The target is a bacterial type II toxin-antitoxin system HicA family toxin.

Target sequence: MKRRDLERHLRSSNCEKKREGAKHTQWTAPEGATTSVPRHAEIGPGLVRKICRDLGIEPPANVA

Starting nanobody, numbered sequentially along the chain: QVQLQESGGGLVQPGGSLRLSCAASGLTSDDHNWSWYRQAPGKERELVATTLRRLKRNQYADSVKGRFTISRDNAKNTVSLQMNSLKPEDTAVYYCNLFIILDYGSEKYWGQGTQVTVSS

Predicted structure:
Amino acid sequence: MKRRDLERHLRSSNCEKKREGAKHTQWTAPEGATTSVPRHAEIGPGLVRKICRDLGIEPPANVA
Amino acid sequence: QVQLQESGGGLVQPGGSLRLSCAASGLTSDDHNWSWYRQAPGKERELVATTLRRLKRNQYADSVKGRFTISRDNAKNTVSLQMNSLKPEDTAVYYCNLFIILDYGSEKYWGQGTQVTVSS
């Protein structure tokens, strides 16, 4: 999955970037849960599911 | 620019019902989500309910599931929260929140709040 599409999915669930790092971007959910998203152009489906689970949101339909 | 105004708060007995509403002025985006938060005295603000437009999903805090219902009217740019079977622990200032999704970011707006008091 392209990182750009994952990030739009995260915003569609009210998640926001909290911090930019050299290798990862930290994201936060409205209730305070956090996760790290690698700065790769493509994110594997297993990691997409983990990122969504960490934030307490449903994964995108194409990855579920 | 975008301004939110809550209404519908008040004093009610335990077991009673209230319906909160929030209206947006200056809203020009269709890509947005509504939420209700609440804050009781001495407590942190907590998420109560969210309605996600694109994902067509409503979400609730465990403490309000089955008692509260969030609904939206896209034509009127309003969100409502139907609160049934109210308990004293639901006493709080209730805030509506609008989360606008942009191409590479987001914007958030808050109302001024409306007081809900549940007491005998």

All structures and binding effects described here are computed predictions, not measurements.

The first mutant combines F99→L and I101→F in the nanobody's CDR3. F99 rests against the target's N14 and E16, and I101 against its R11 and S12. Predicted binding is far weaker than that of the starting design, which remains the current lead. No reliable binding arrangement emerges, so contacts cannot show which replacement is responsible.

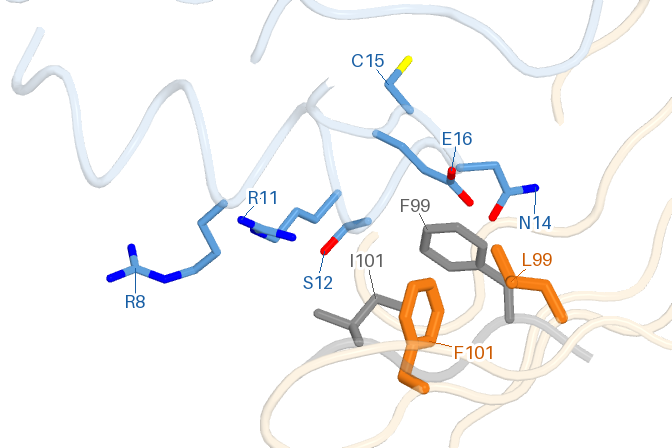
F99→L and I101→F near target R11, S12, N14 and E16, with old side chains gray, new ones orange and target residues blue. Here and below, any dashes link polar atoms that lie close in one sampled model; the discussion ignores those that don't recur across predictions.

Next come S35→Q in CDR1 and Y104→F in CDR3. S35 only grazes the target's N14, and Y104 its R4 and R11. The pair likely makes the nanobody a looser binder. Q35 packs against N14 and hydrogen-bonds to it, while F104 still brushes R11. These contacts do not explain the loss, but they show that an added hydrogen bond guarantees nothing.

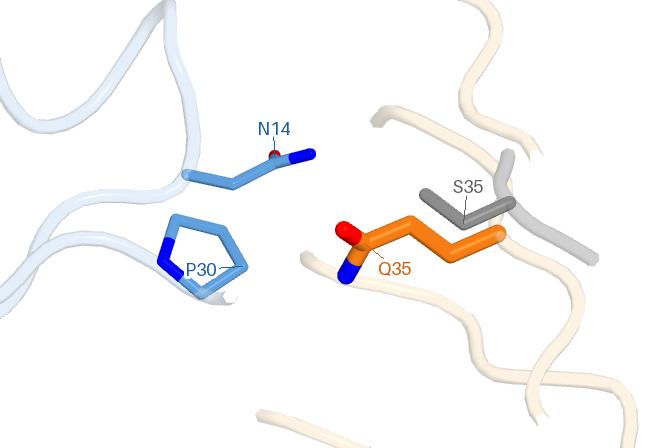
S35→Q with target N14 and P30.

F99→L is now paired with S106→T, also in CDR3. F99 lies against the target's N14 and E16, and S106 hydrogen-bonds to E16. The modelled hold on the target is much weaker. L99 only skims R11 and N14, T106 trades the hydrogen bond for packing against R11, and the binder's K108 stops packing against E16. Loosening around N14 and E16 probably accounts for the drop.

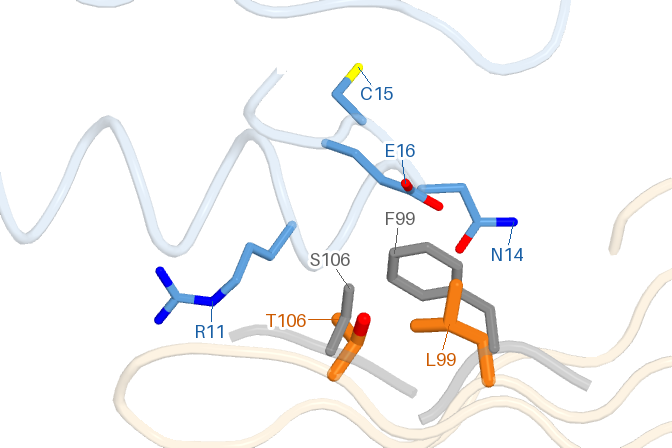
F99→L and S106→T with target R11, N14, C15 and E16.

Another mutant spans all three loops with N33→F, L52→A, D103→Q and S106→N. N33 hydrogen-bonds to the target's N14 and S12 backbone, L52 touches S13, D103 makes a backbone hydrogen bond to R11, and S106 bonds to E16. The mutant shows far poorer predicted binding, with no dependable pose. Phenylalanine cannot supply N33's side-chain hydrogen bonds, making it one suspect among the four.

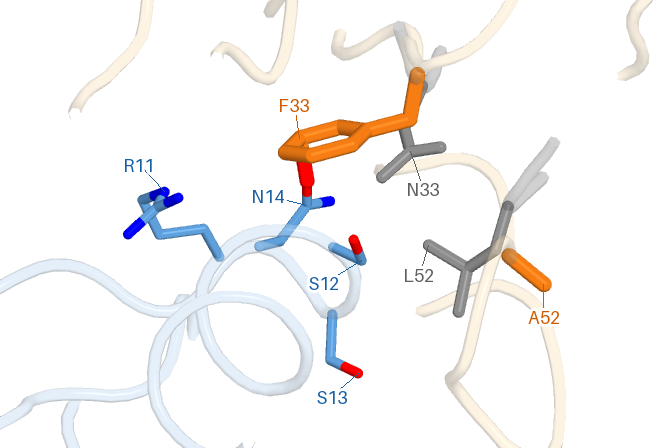
N33→F and L52→A with target R11, S12, S13 and N14.

T50→I, L52→Y and R57→I in CDR2 come with L102→G in CDR3. The original residues respectively brush the target's N14, pack against S13, pack against E58 and bond through the backbone to R11. The nanobody is predicted to lose affinity. I50 reaches P30, Y52 covers S13 and N14, G102 keeps the backbone bond, and the binder's Q59 gains a hydrogen bond to E31. However, I57 makes no lasting contact and the binder's L55 leaves H9 and S12, losses that may outweigh the gains.

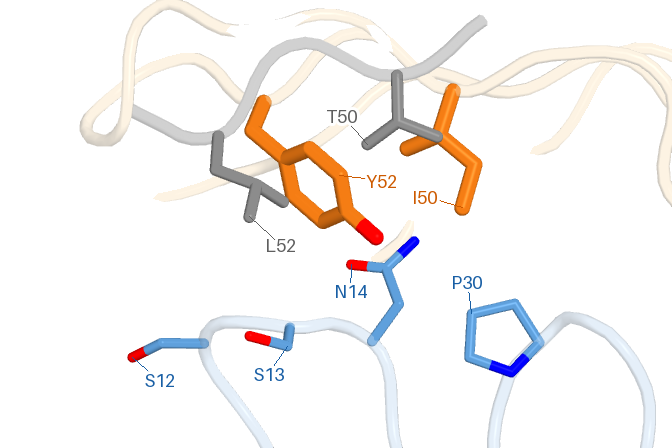
L52→Y and T50→I with target S12, S13, N14 and P30.

Within CDR3, L102→Y, D103→Y, G105→D and K108→Y are made together. The first three positions form backbone hydrogen bonds to the target's R11, and K108 forms a salt bridge with its E16. Computed binding falls far below that of the current lead, and the model finds no convincing complex. Three new aromatic rings may disturb the loop shape that presents those backbone groups.

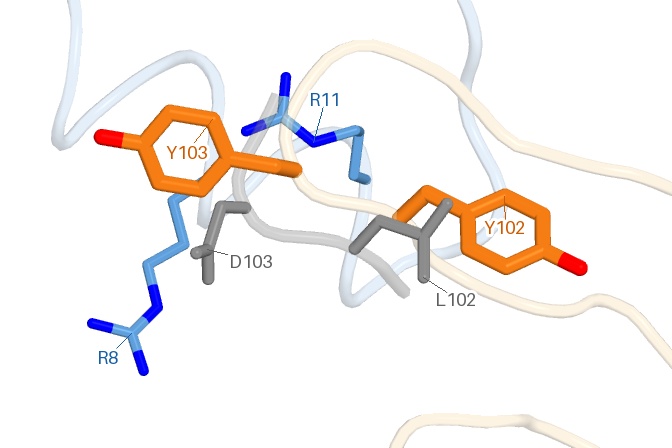
D103→Y and L102→Y with target R8 and R11.

D31→E in CDR1 and R54→Y in CDR2 both concern the target's R8. D31 forms a salt bridge with it, while R54 puts a like charge close by. These replacements likely make the nanobody a much looser binder. E31 preserves the bridge, but Y54 hardly reaches S12, and neighboring L55 loses its packing against the target's H9 and S12. Relieving the repulsion apparently does not pay for that lost fit.

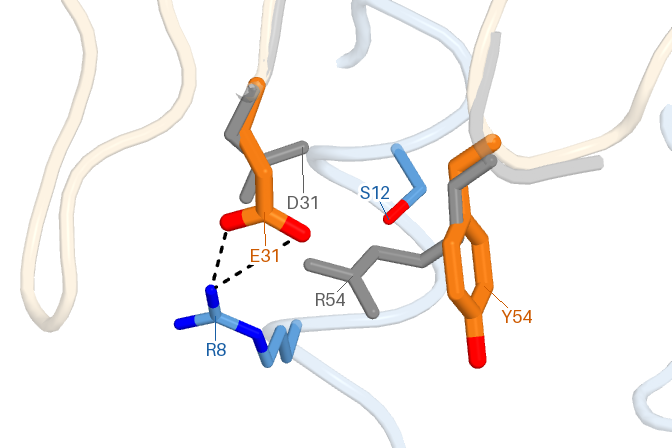
R54→Y and D31→E with target R8 and S12.

The next pair is S35→I and G105→N. S35 has only a glancing contact with the target's N14, and G105 bonds through its backbone to R11. The predicted hold on the target is stronger, and this mutant becomes the current lead. I35 packs against N14, and N105 retains the backbone bond. The binder's T50 gains a hydrogen bond to N14 and its framework L47 reaches P30, although N33 packs less against N14. Isoleucine may fill the space beside N14 better than serine or flexible glutamine, but neither replacement is tested alone.

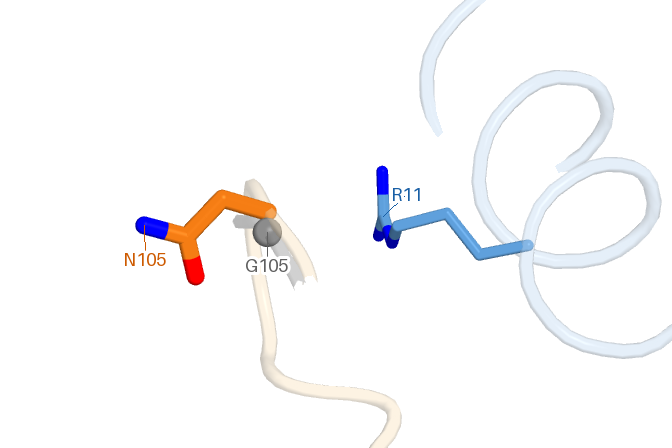
G105→N with target R11.

On this background come R54→D, L55→S, L102→R and S106→V. R54 leans on the target's R8, L55 covers H9, S12 and S13, L102 has its backbone bond to R11, and S106 now only brushes R11 and E16. The mutant shows much poorer computed binding and cannot be placed with confidence. Serine offers little of leucine's packing surface, and R102 adds positive charge near an arginine, so either could contribute.

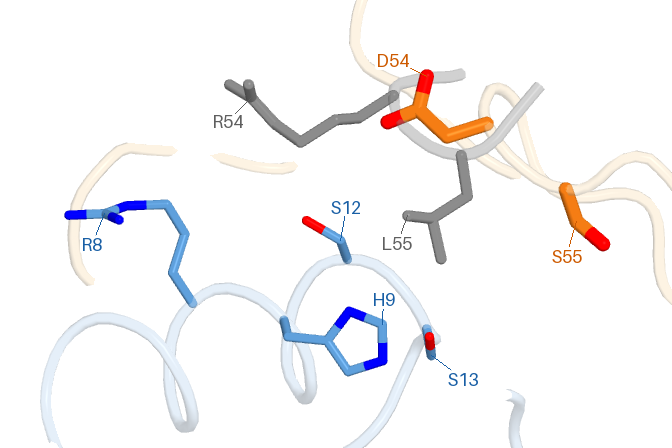
L55→S and R54→D with target R8, H9, S12 and S13.

I101→D and L102→T replace two hydrophobic residues with polar ones. I101 packs against the target's R11 and S12, and L102 bonds through its backbone to R11. The nanobody is expected to keep about the same affinity, and the current lead stays. D101 forms a salt bridge with R11, but the backbone bonds from positions 102 and 105 disappear. Elsewhere, the binder's Y104 gains a backbone bond to K17, R54 reaches S12, F99 reaches C15, and L52 leaves S13. Gains and losses seem to cancel.

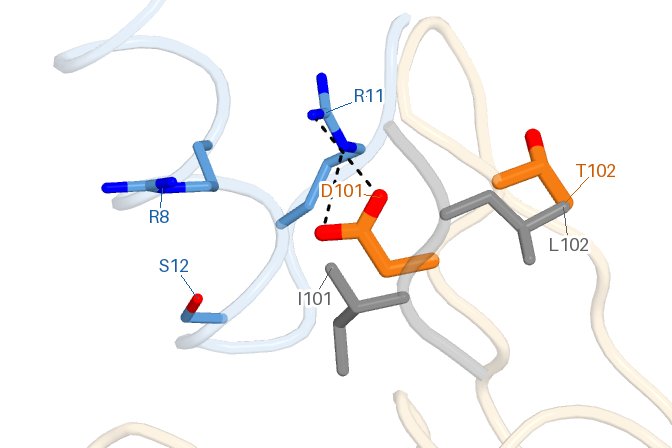
I101→D and L102→T with target R8, R11 and S12.

F99→A, I101→F, D103→R and Y104→F all alter CDR3. F99 now packs against the target's R11 and N14, and I101 against R11 and S12. D103 has a backbone bond to R11, and Y104 grazes R4, R11 and K17. Modelled binding is far weaker than the current lead's, with no trustworthy pose. Removing the ring at 99, enlarging 101 and reversing a charge beside R11 are all plausible causes.

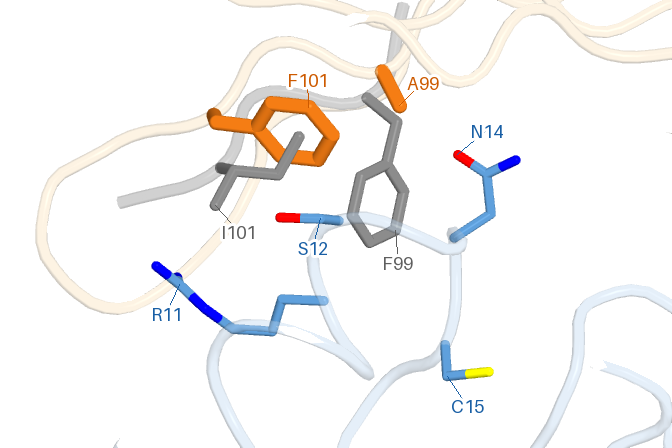
I101→F and F99→A with target R11, S12, N14 and C15.

In CDR1, N33→Y accompanies I35→V. N33 hydrogen-bonds to the target's N14 and S12 backbone, while I35 packs against N14. The pair likely loosens binding greatly, and no credible complex is found. Both mutants with a ring at 33 fare badly, suggesting that this spot suits a small polar side chain, though the shorter V35 may share the blame.

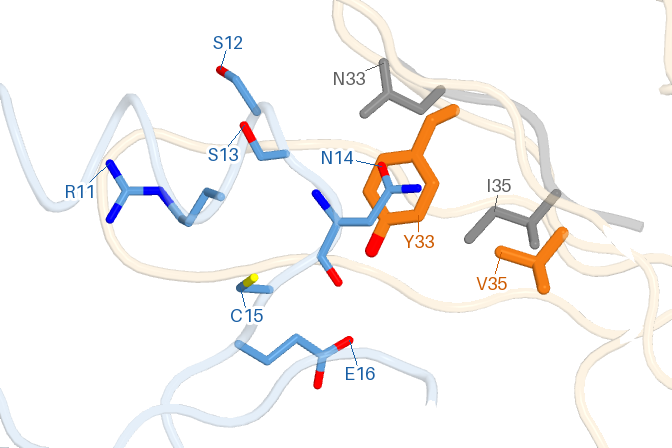
N33→Y and I35→V with target residues R11 through E16.

The following mutant carries R57→K, I101→V, S106→N and K108→Q. R57 packs against the target's E58, I101 against R11 and S12, S106 skims R11 and E16, and K108 forms a salt bridge with E16. The computed hold on the target is stronger, so all four pass into the current lead. K57 forms a salt bridge with E58, V101 stays against R11, and the binder's R54 settles on S12. N106 and Q108 each hydrogen-bond to E16, suggesting that two neutral amides can serve this carboxylate in place of one positive charge. S106→N also appeared in a much weaker mutant, so context matters, and no single replacement can take the credit.

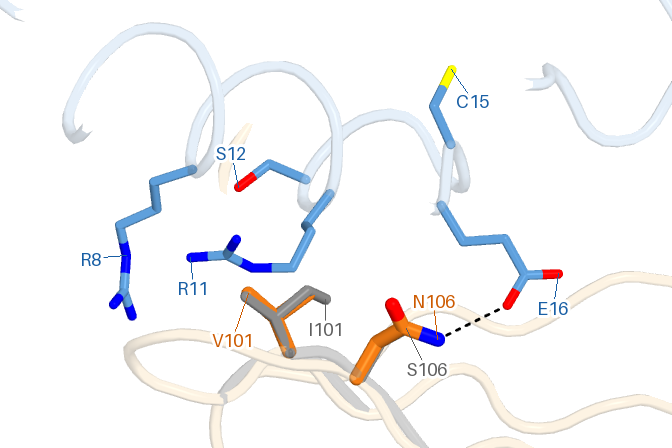
I101→V and S106→N with target R8, R11, S12, C15 and E16.

F99→L is next combined with Q108→S. F99 lies against the target's R11 and N14, and Q108 hydrogen-bonds to E16. This mutant shows far poorer predicted binding, without a reliable pose. Serine may be too short to reach E16, and leucine lacks the ring's broad face.

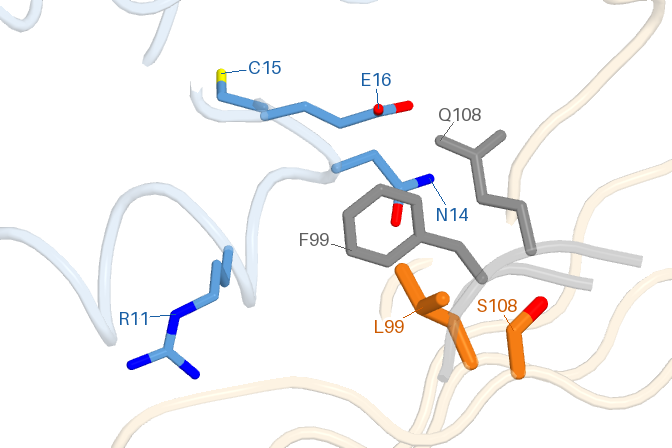
F99→L and Q108→S with target R11, N14, C15 and E16.

F99→I and N105→T change the residue packed against the target's R11 and N14 and one whose backbone bonds to R11. The nanobody is predicted to lose much of its affinity, and its placement is uncertain. Every mutant lacking F99 has fallen sharply, which points to the ring, although each carries other changes. Here, branched threonine could also strain the loop.

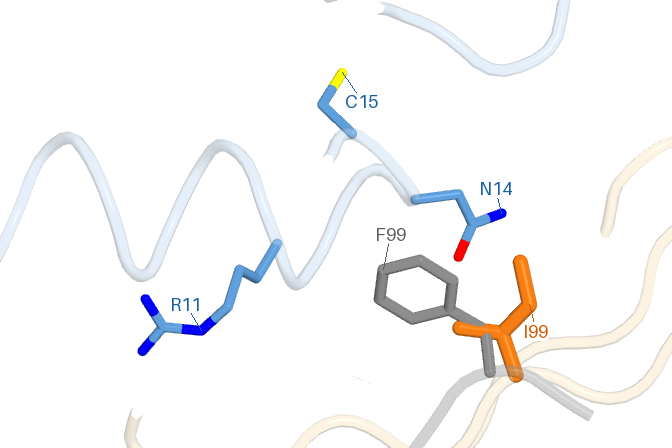
F99→I with target R11, N14 and C15.

L55→Q is paired with N106→E. L55 covers the target's H9, S12 and S13, and N106 hydrogen-bonds to E16. Predicted binding is far weaker than that of the current lead. Q55 exchanges broad packing for a hydrogen bond to S13. E106 forms a salt bridge with R11 but sits against the like-charged E16. The binder's L102 and D103 lose their backbone bonds to R11, while Y104 gains one. Lost packing, repulsion and a rearranged loop probably outweigh the new bonds.

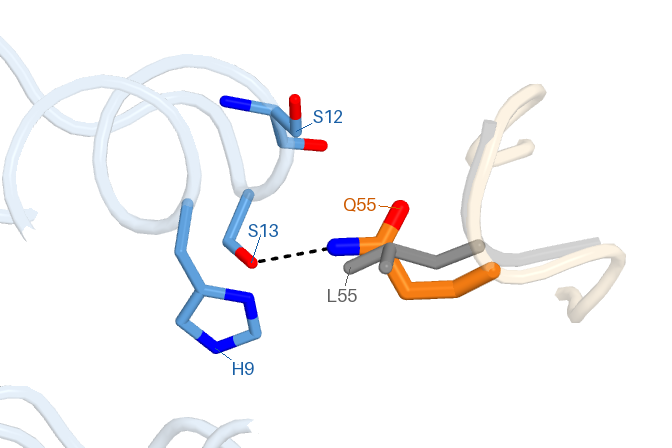
L55→Q with target H9, S12 and S13.

The best design overall carries S35→I, R57→K, I101→V, G105→N, S106→N and K108→Q. It has a confidently modelled interface and is predicted to bind better than the starting nanobody.

Final sequence: QVQLQESGGGLVQPGGSLRLSCAASGLTSDDHNWIWYRQAPGKERELVATTLRRLKKNQYADSVKGRFTISRDNAKNTVSLQMNSLKPEDTAVYYCNLFIVLDYNNEQYWGQGTQVTVSS

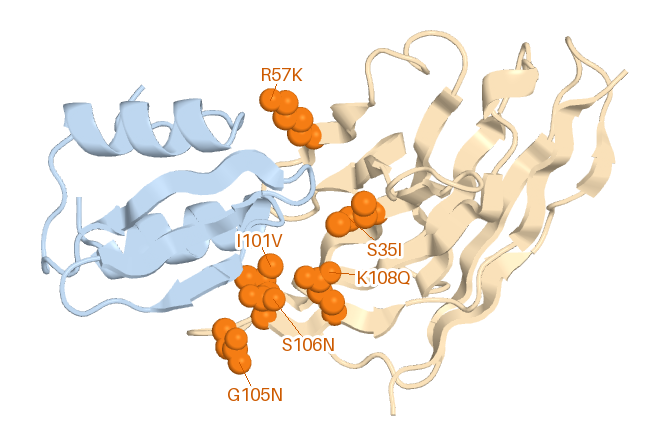
The final complex, with the target pale blue, the binder pale orange and the side chains that differ from the start as orange spheres.

For this target, the predictions favor a binder that surrounds R11 and N14. Target R11 takes backbone hydrogen bonds from binder positions 102, 103 and 105, with phenylalanine at 99 and a compact side chain at 101 packed against it. Target N14 suits small polar partners at 33 and 50, alongside isoleucine at 35 and the ring at 99. Leucine at 55 covers the helix at H9, S12 and S13. Around the edges, the favored design pairs aspartates at 31 and 103 with R8, lysine at 57 with E58, and amides at 106 and 108 with E16.

Although these replacements are only tested in combination, the predictions argue against rings at 33 or 101, smaller residues at 99, polar residues at 55 and a negative charge beside the target's E16. They also discourage trading established packing or backbone bonds for one new hydrogen bond or salt bridge.